# Designing a minibinder against a clam MAM domain protein

The target is MAM domain-containing glycosylphosphatidylinositol anchor protein 2-like, from Mercenaria mercenaria.

Target sequence: MYIYIESSSPRKLGEHASLLSPVLPANRTMCFEFWYYMFGDGSGRLFVFLQNTCTKMETQVFKEAGDKGAQWNKASVTIARDSVPNDYRIVLMADVGATYHGNTAVDDLIIHDGPCQGSHGAPIVG

Starting binder sequence: EYRIRVVAVISRVDGGMSDEEVERRDREILARRRPRDRVELVATFRRPLPDGWTLVLNIFERR

Predicted complex (target, then binder):
Amino acid sequence: MYIYIESSSPRKLGEHASLLSPVLPANRTMCFEFWYYMFGDGSGRLFVFLQNTCTKMETQVFKEAGDKGAQWNKASVTIARDSVPNDYRIVLMADVGATYHGNTAVDDLIIHDGPCQGSHGAPIVG
Amino acid sequence: EYRIRVVAVISRVDGGMSDEEVERRDREILARRRPRDRVELVATFRRPLPDGWTLVLNIFERR
């Protein structure tokens, strides 16, 4: 587990912090689950990326944005074997841009073999 | 199965808020999830922001 804080980046994101998993094996379906809390004014964002360990290219597989009330929510992300042809890391990133005036927390992070079982982590919102 | 015992809270706080006040609030947030669990603060990262606010990342480990 690595912890990485990056200053505000003019190229894409504001202030953010990241947690990185150990290296995970290519070509295996896995489930990443976690609980998250996003409360406060503004537009904090929470992302999950899969980072190719060789190229460092990242693929987004989860996004939440904005205030979710003073409550914890569960995310379940199935990582399909065909989507990870190379060894990779899971990157959980919290973006706290200039309009963010709140708290983002993550807890109970679990990685296990196989697909997630019927859980819905991130809502699809228009 | 791999369980990550690390718990993280990131906040944008008023620059006058002490580290103790931030930790107390973070512990209240974590207790909403698991009110009986004990967590130990193992790292704090601070970054002053241009607008006078501060980014605080507290890392806890579950006991």

All structures and effects here are computed rather than measured, so real binding may differ.

## The strand pairing and its neighbors

The first candidate mutates the binder with Tyr2→Thr/Ile10→Ala. Tyr2, in the N-terminal loop, rests against the target's Pro22 and Ile111, while Ile10, in the first strand, meets its Val96 and Thr104. Predicted binding is about the same, so the starting design remains the baseline. Both smaller residues lose their side-chain packing but keep backbone hydrogen bonds, to Ile111 and Thr104 respectively, which may help the binder tolerate the trimming.

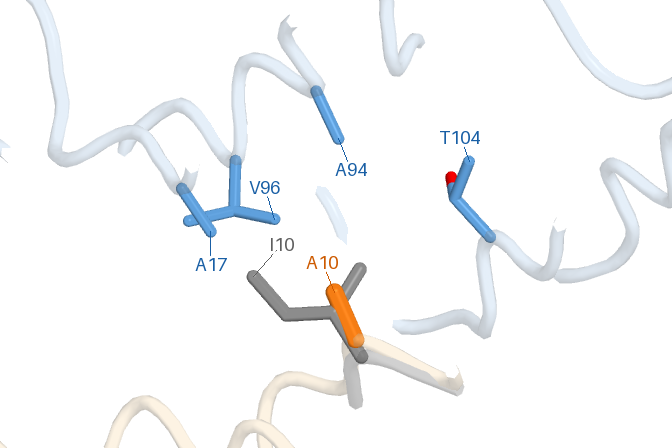
Ile10→Ala beside Ala17, Ala94, Val96 and Thr104, with the old side chain in gray, the new one in orange and target residues in blue. Only one of the repeated predictions is pictured each time, with dashes for its possible hydrogen bonds; some don't hold up in repeat predictions, and the text doesn't count them.

Leu55→Ser replaces a residue in the binder's third strand that leans on the target's Val96. No real change in binding is predicted, and the baseline stays. Serine only grazes Gly14 and Val96, and some packing against the target's Met1 and Ile5 also fades, suggesting that this leucine is dispensable here.

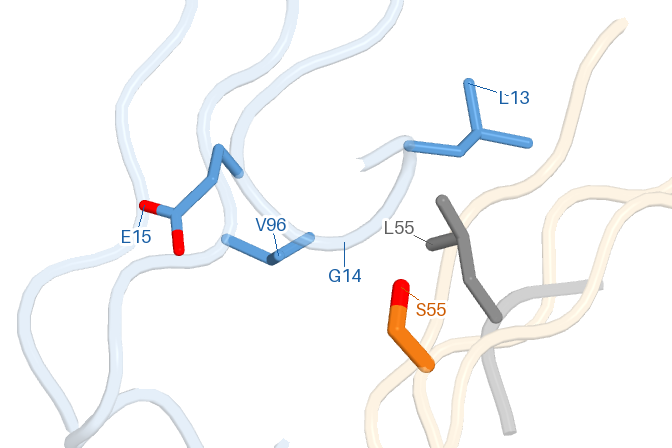
Leu55→Ser near the target's Leu13, Gly14, Glu15 and Val96.

Ile10→Leu/Arg25→Glu changes the strand residue against the target's Val96 and Thr104, along with a helix arginine that hardly reaches its Asn103. The pair is predicted to boost binding and becomes the baseline. Leu10 keeps the backbone bond and now settles against the target's Ala17 and Ala94, while Glu25 hydrogen-bonds to His101 and Asn103. Either the new hydrophobic fit or the new polar bonds could be responsible.

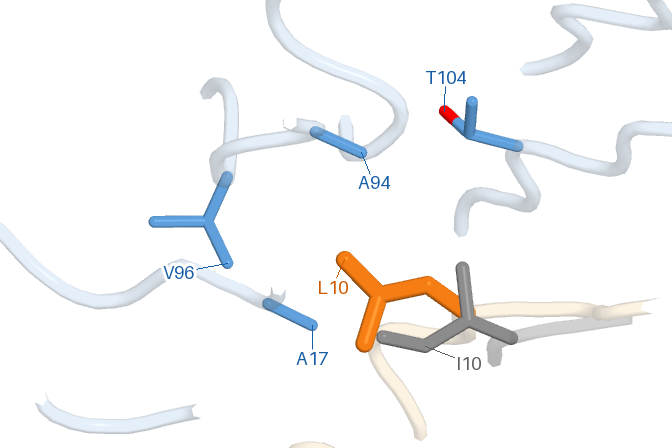
Ile10→Leu among the target's Ala17, Ala94, Val96 and Thr104.

In Val9→Asn/Arg47→Leu, the first-strand valine covers the target's Ala105, and the second-strand arginine forms a salt bridge with its Glu15. This candidate is predicted to diminish binding and is dropped. Asn9 still meets Ala105, but brings a polar amide to a nonpolar contact. Leu47 touches Ser7 and Glu15 with no charge to sustain the bridge. Both are plausible costs.

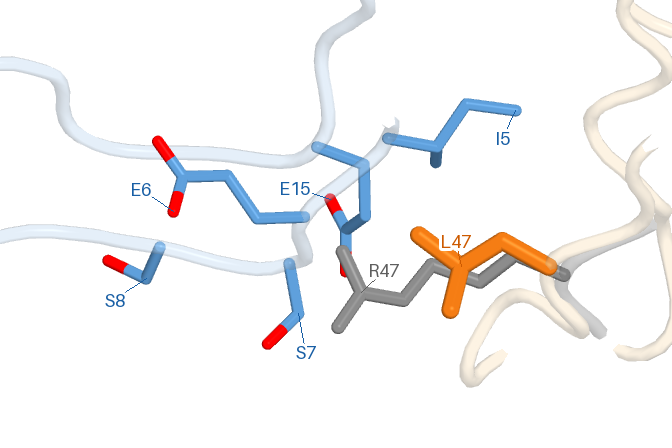
Arg47→Leu near the target's Ile5, Ser7 and Glu15.

## The helix and the target loop around His101

Glu25→Lys/Trp53→Ser alters the helix residue bonded to the target's His101 and Asn103, and a third-strand tryptophan lying against its Thr99, Tyr100 and His101. Weaker binding is predicted, so neither mutation is kept. Lys25 bonds only to Asn103, and Ser53 makes no lasting contact. Loosening the hold on this loop from two sides probably explains the decline.

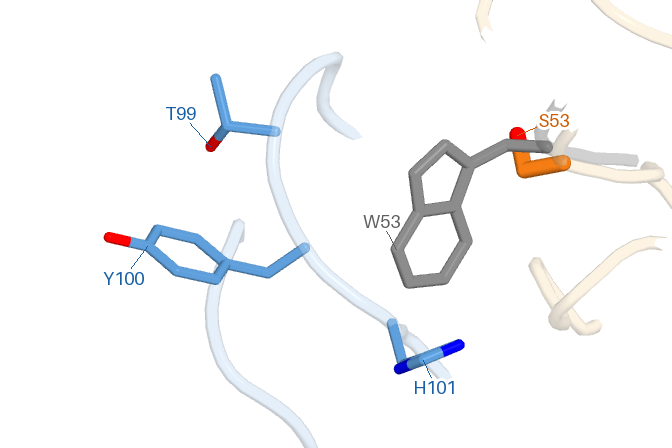
Trp53→Ser beside the target's Thr99, Tyr100 and His101.

Arg32→Gln changes a helix residue that, in the baseline, only brushes the target's Tyr37, Ala70 and Trp72. The prediction is essentially unchanged, and arginine stays. Glutamine does settle against Trp72, but this contact apparently adds little.

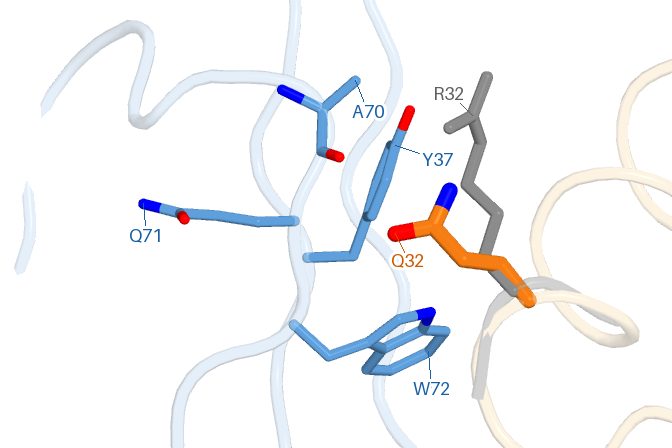
Arg32→Gln near the target's Tyr37, Ala70, Gln71 and Trp72.

The next candidate is Arg3→Trp/Ser11→Glu/Ile29→Leu/Trp53→Asn. On the target, Arg3 touches Ile110, Ser11 hydrogen-bonds to Asn103, Ile29 sits against Tyr37, Trp72 and Asn103, and Trp53 covers Thr99 through His101. Together the mutations are predicted to diminish binding sharply, and they are discarded.

Trp3 keeps its partner, but Glu11 loses the hydrogen bond, Leu29 loses Asn103, and Asn53 has no stable contact. The binder's Arg12 also lets go of the target's Ala98 and Gly102. The losses cluster around one loop, though no single mutation can be blamed.

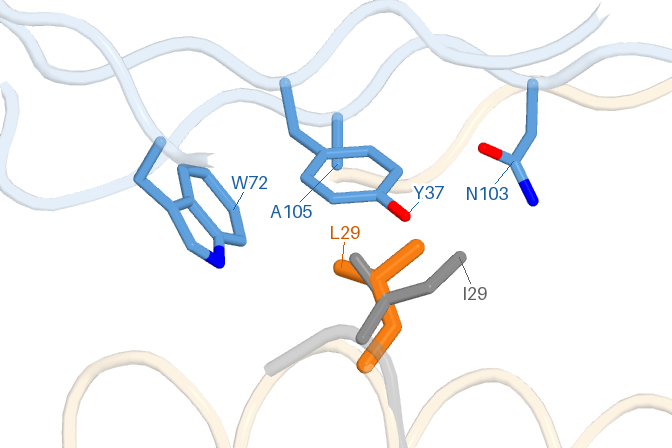
Ile29→Leu among the target's Tyr37, Trp72, Asn103 and Ala105.

## The binder's sheet and N-terminal loop

Leu57→Gln acts alone on a third-strand residue that contacts the target's Ala17. It is predicted to diminish binding severely, and the baseline stands. The complex can no longer be modeled with confidence, so glutamine's contacts are unknown. A likely explanation is that this site needs a hydrophobic side chain, either to meet the target or to support the binder's own fold.

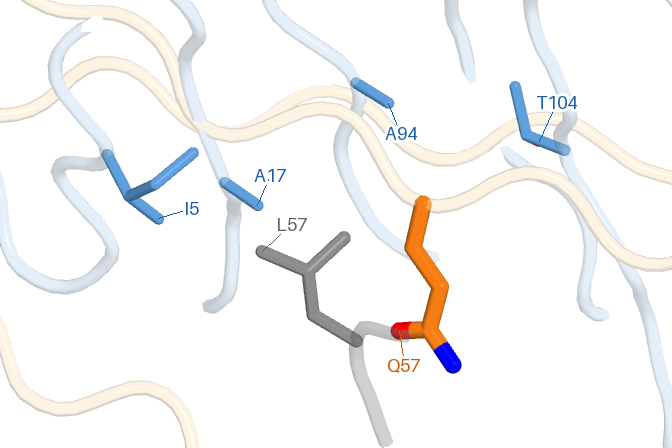
Leu57→Gln, overlaid on the earlier design's pose, near the target's Ile5, Ala17, Ala94 and Thr104.

Val9→Ala shortens the binder side chain over the target's Ala105. Predicted binding is diminished, so valine stays. Alanine scarcely reaches Thr104 or Ala105. Taken with the earlier asparagine candidate, this suggests that the position benefits from valine's nonpolar bulk, and perhaps from its strong preference for strands.

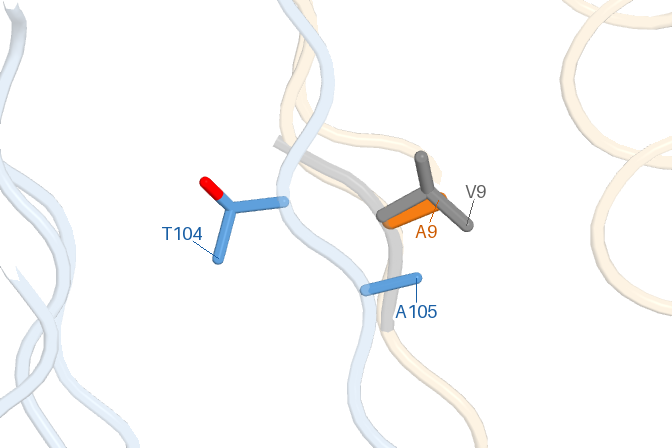
Val9→Ala opposite the target's Thr104 and Ala105.

Val7→Ile/Ala8→Lys/Arg12→Leu/Glu25→Gln combines three first-strand mutations with one in the helix. Val7 touches the target's Asp107, and Ala8 pairs with its Val106 backbone. Arg12 reaches Gly42 and bonds to Ala98, Thr99 and Gly102, while Glu25 bonds to His101 and Asn103. A large drop in binding is predicted, and the set is rejected.

Ile7 keeps its contact, and Lys8 keeps its backbone bond while placing a charge against the target's hydrophobic Ile3 and Leu19. Leu12 packs against Val96 and Tyr100 but retains only the Gly102 bond, and Gln25 loses its hydrogen bonds. Burying lysine and shedding polar contacts could each contribute.

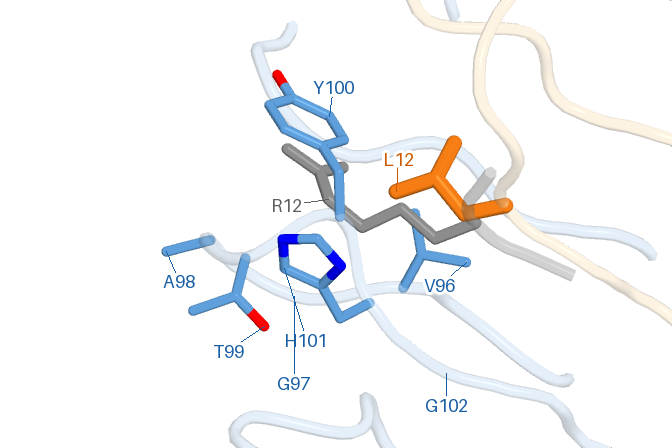
Arg12→Leu along the target's loop from Val96 to Gly102.

Tyr2→Thr now returns on its own, at a point when the tyrosine lies against the target's Met1 and Ile111. It is predicted to boost binding and joins the baseline. Threonine keeps only the backbone bond to Ile111, while farther away the binder's Arg12 gains contact with Tyr100. These contacts do not clearly explain the gain, but the ring is evidently unnecessary.

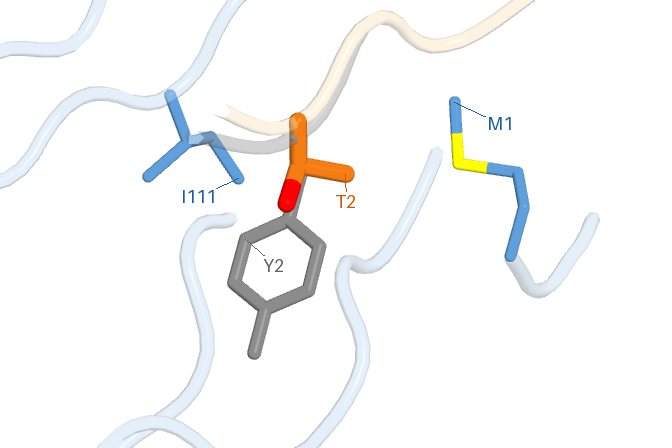
Tyr2→Thr beside the target's Met1 and Ile111.

Leu10→Phe/Phe45→Leu swaps residue types between the binder's first and second strands. Leu10 sits on the target's Ala17 and Ala94, whereas Phe45 has no consistent partner. Binding is expected to stay about level, and the swap is not adopted. Phe10 spreads onto the target's Leu13, His16, Asp95 and Val96 as well, and Leu45 reaches Leu13, but the binder's Asp51 loses its bond to Thr99. A wider footprint need not improve the prediction.

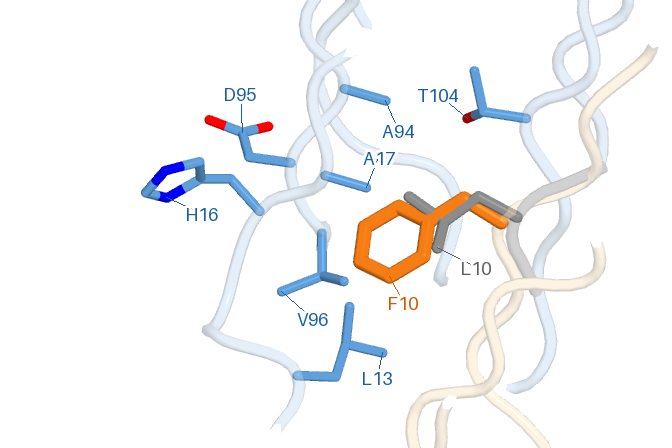
Leu10→Phe among the target's Leu13, His16, Ala17, Ala94 and Val96.

## The target's N-terminal face and the strand edge

Ile4→Phe/Arg5→Pro/Arg12→Ser/Leu57→Phe spans much of the interface. Ile4 contacts the target's Leu109 and Ile111, Arg5 has no regular partner, Arg12 stretches across Gly42 and the loop from Val96 to Gly102, and Leu57 meets Ala17. The combination is predicted to boost binding, making it the new baseline.

Phe4 adds the target's Met1 and Pro22, Pro5 also meets Met1, and Phe57 extends to Ile5 and Leu19. Ser12 gives up arginine's packing but hydrogen-bonds to the backbones of Tyr100 and Gly102. Fuller coverage of a hydrophobic surface is a reasonable explanation, although the individual contributions are unresolved.

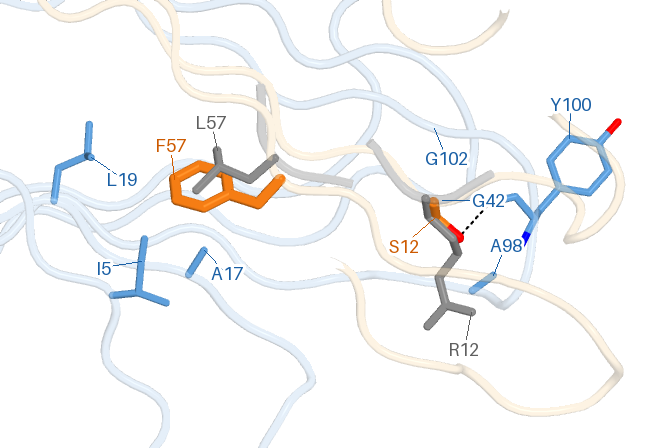
Arg12→Ser and Leu57→Phe, with the target's Ile5, Ala17, Leu19, Ala98, Tyr100 and Gly102.

Val6→Ile enlarges a first-strand residue resting on the target's Ile3 and Leu19. It leaves predicted binding much as it was and is not carried forward. Despite its extra carbon, isoleucine only skims those residues and Leu109, so the added size seems to bring no better fit.

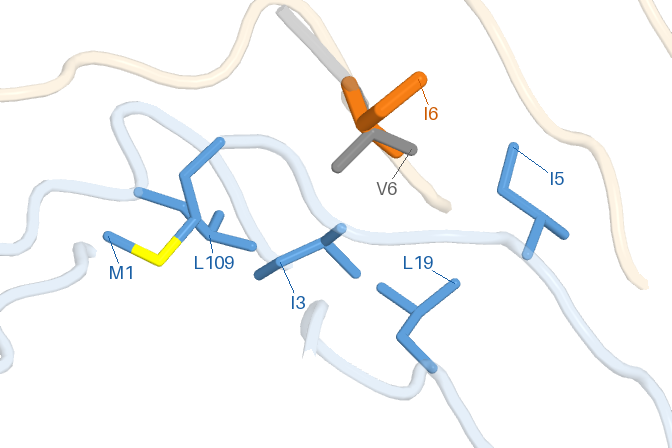
Val6→Ile near the target's Ile3, Leu19 and Leu109.

Val7→Ala trims the neighboring binder residue, which touches the target's Asp107. Again the predicted effect is negligible, and the baseline holds. Alanine still reaches Asp107, as the binder's Arg33 now does too. Unlike position 9, this site appears not to need valine's bulk.

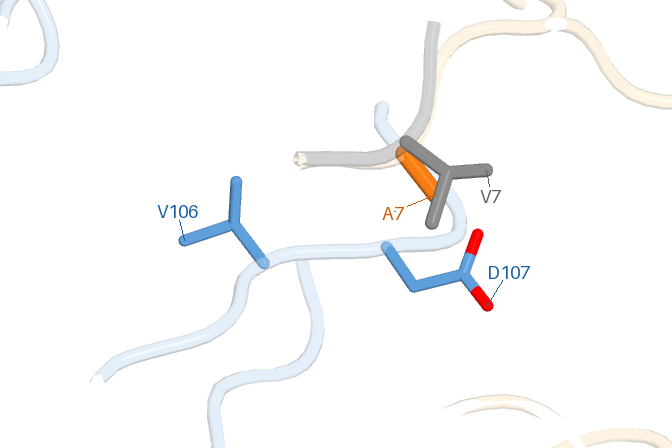
Val7→Ala beside the target's Val106 and Asp107.

With Ser12→Arg/Phe45→Glu, the residues replaced are a serine bonded to the target's Tyr100 and Gly102 backbones and a phenylalanine that now contacts its Ile5. The candidate is predicted to bind about as well as the baseline, which is retained. Arg12 recovers its broad contact with the loop, while Glu45 makes only glancing contact with Ile5 and Ser7. The effects may cancel, or both may be small.

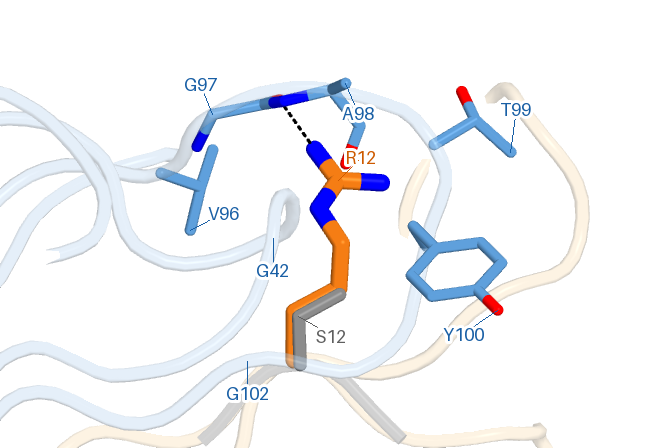
Ser12→Arg beside the target's Gly42, Val96, Ala98, Thr99, Tyr100 and Gly102.

Phe4→Gln/Leu10→Asn/Glu25→Tyr/Phe45→Trp revisits several binder sites. On the target, Phe4 covers Met1, Pro22, Leu109 and Ile111, and Leu10 meets Ala17, Ala94 and Asp95. Glu25 bonds to His101 and Asn103, and Phe45 touches Ile5. This set is predicted to diminish binding greatly and is set aside.

Gln4 retains only Leu109, and Asn10 only its backbone bond. Tyr25 keeps Asn103 but loses His101, while Trp45 shifts to the target's Pro10. Putting polar amides at two hydrophobic sites is a likely cost, entangled with the other mutations.

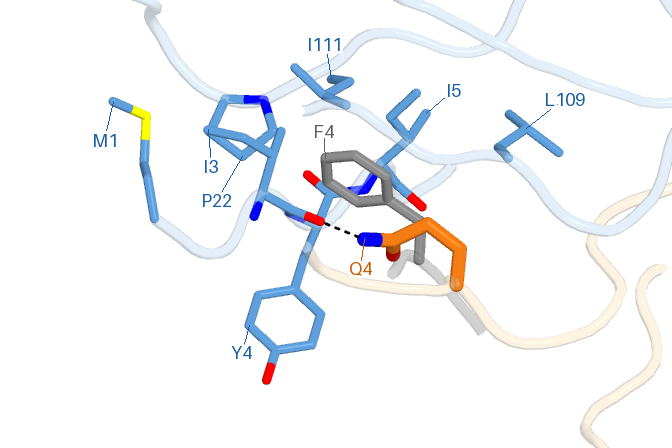
Phe4→Gln among the target's Met1, Pro22, Leu109 and Ile111.

Ile59→Val shortens a third-strand residue that contacts the target's Ile5. Predicted binding hardly moves, so isoleucine stays. Valine no longer holds the contact, suggesting that it contributes little, perhaps because the binder's Phe57 also covers Ile5.

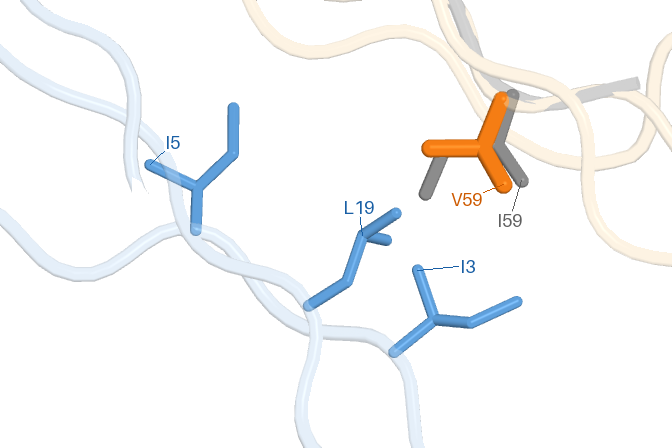
Ile59→Val near the target's Ile3, Ile5 and Leu19.

## The whole interface

The best design overall carries Tyr2→Thr/Ile4→Phe/Arg5→Pro/Ile10→Leu/Arg12→Ser/Arg25→Glu/Leu57→Phe. It is predicted to bind far better than the starting design, and its interface is modeled with confidence.

Final binder sequence: ETRFPVVAVLSSVDGGMSDEEVEREDREILARRRPRDRVELVATFRRPLPDGWTLVFNIFERR

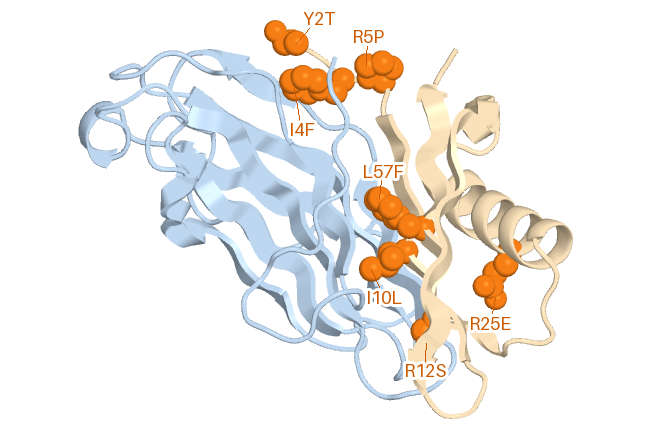
The final complex, with the target in pale blue, the binder in pale orange and side chains that differ from the start as orange spheres.

The predictions favor a binder that pairs its backbone with the target's, through binder positions 2, 4, 8, 10 and 12, and supports that pairing with hydrophobic side chains. Single mutations give the clearest evidence: position 57 appears to need a sizable nonpolar residue near the target's Ala17, position 9 prefers valine to alanine over Ala105, and position 2 prefers threonine to tyrosine. Combined mutations also point to phenylalanine at position 4, over the target's Met1, Pro22, Leu109 and Ile111, and leucine or phenylalanine at position 10, over its Ala17 and Ala94.

Around the target's His101 and Asn103, the favored designs offer hydrogen bonds from Ser11 and Glu25, a broad ring from Trp53, and either serine or arginine at position 12. The binder's Ile29 and Leu30 rest on the target's Trp72, and its Arg33, Arg34 and Arg62 form salt bridges with Asp108 or Asp107, though none of these was tested alone.

Binder positions 6, 7, 32, 55 and 59 tolerate the substitutions tried. The predictions argue most clearly against glutamine at 57 and alanine at 9. With less certainty, they discourage polar residues at 4, 9 and 10, lysine at 8, and giving up Glu25 or Trp53.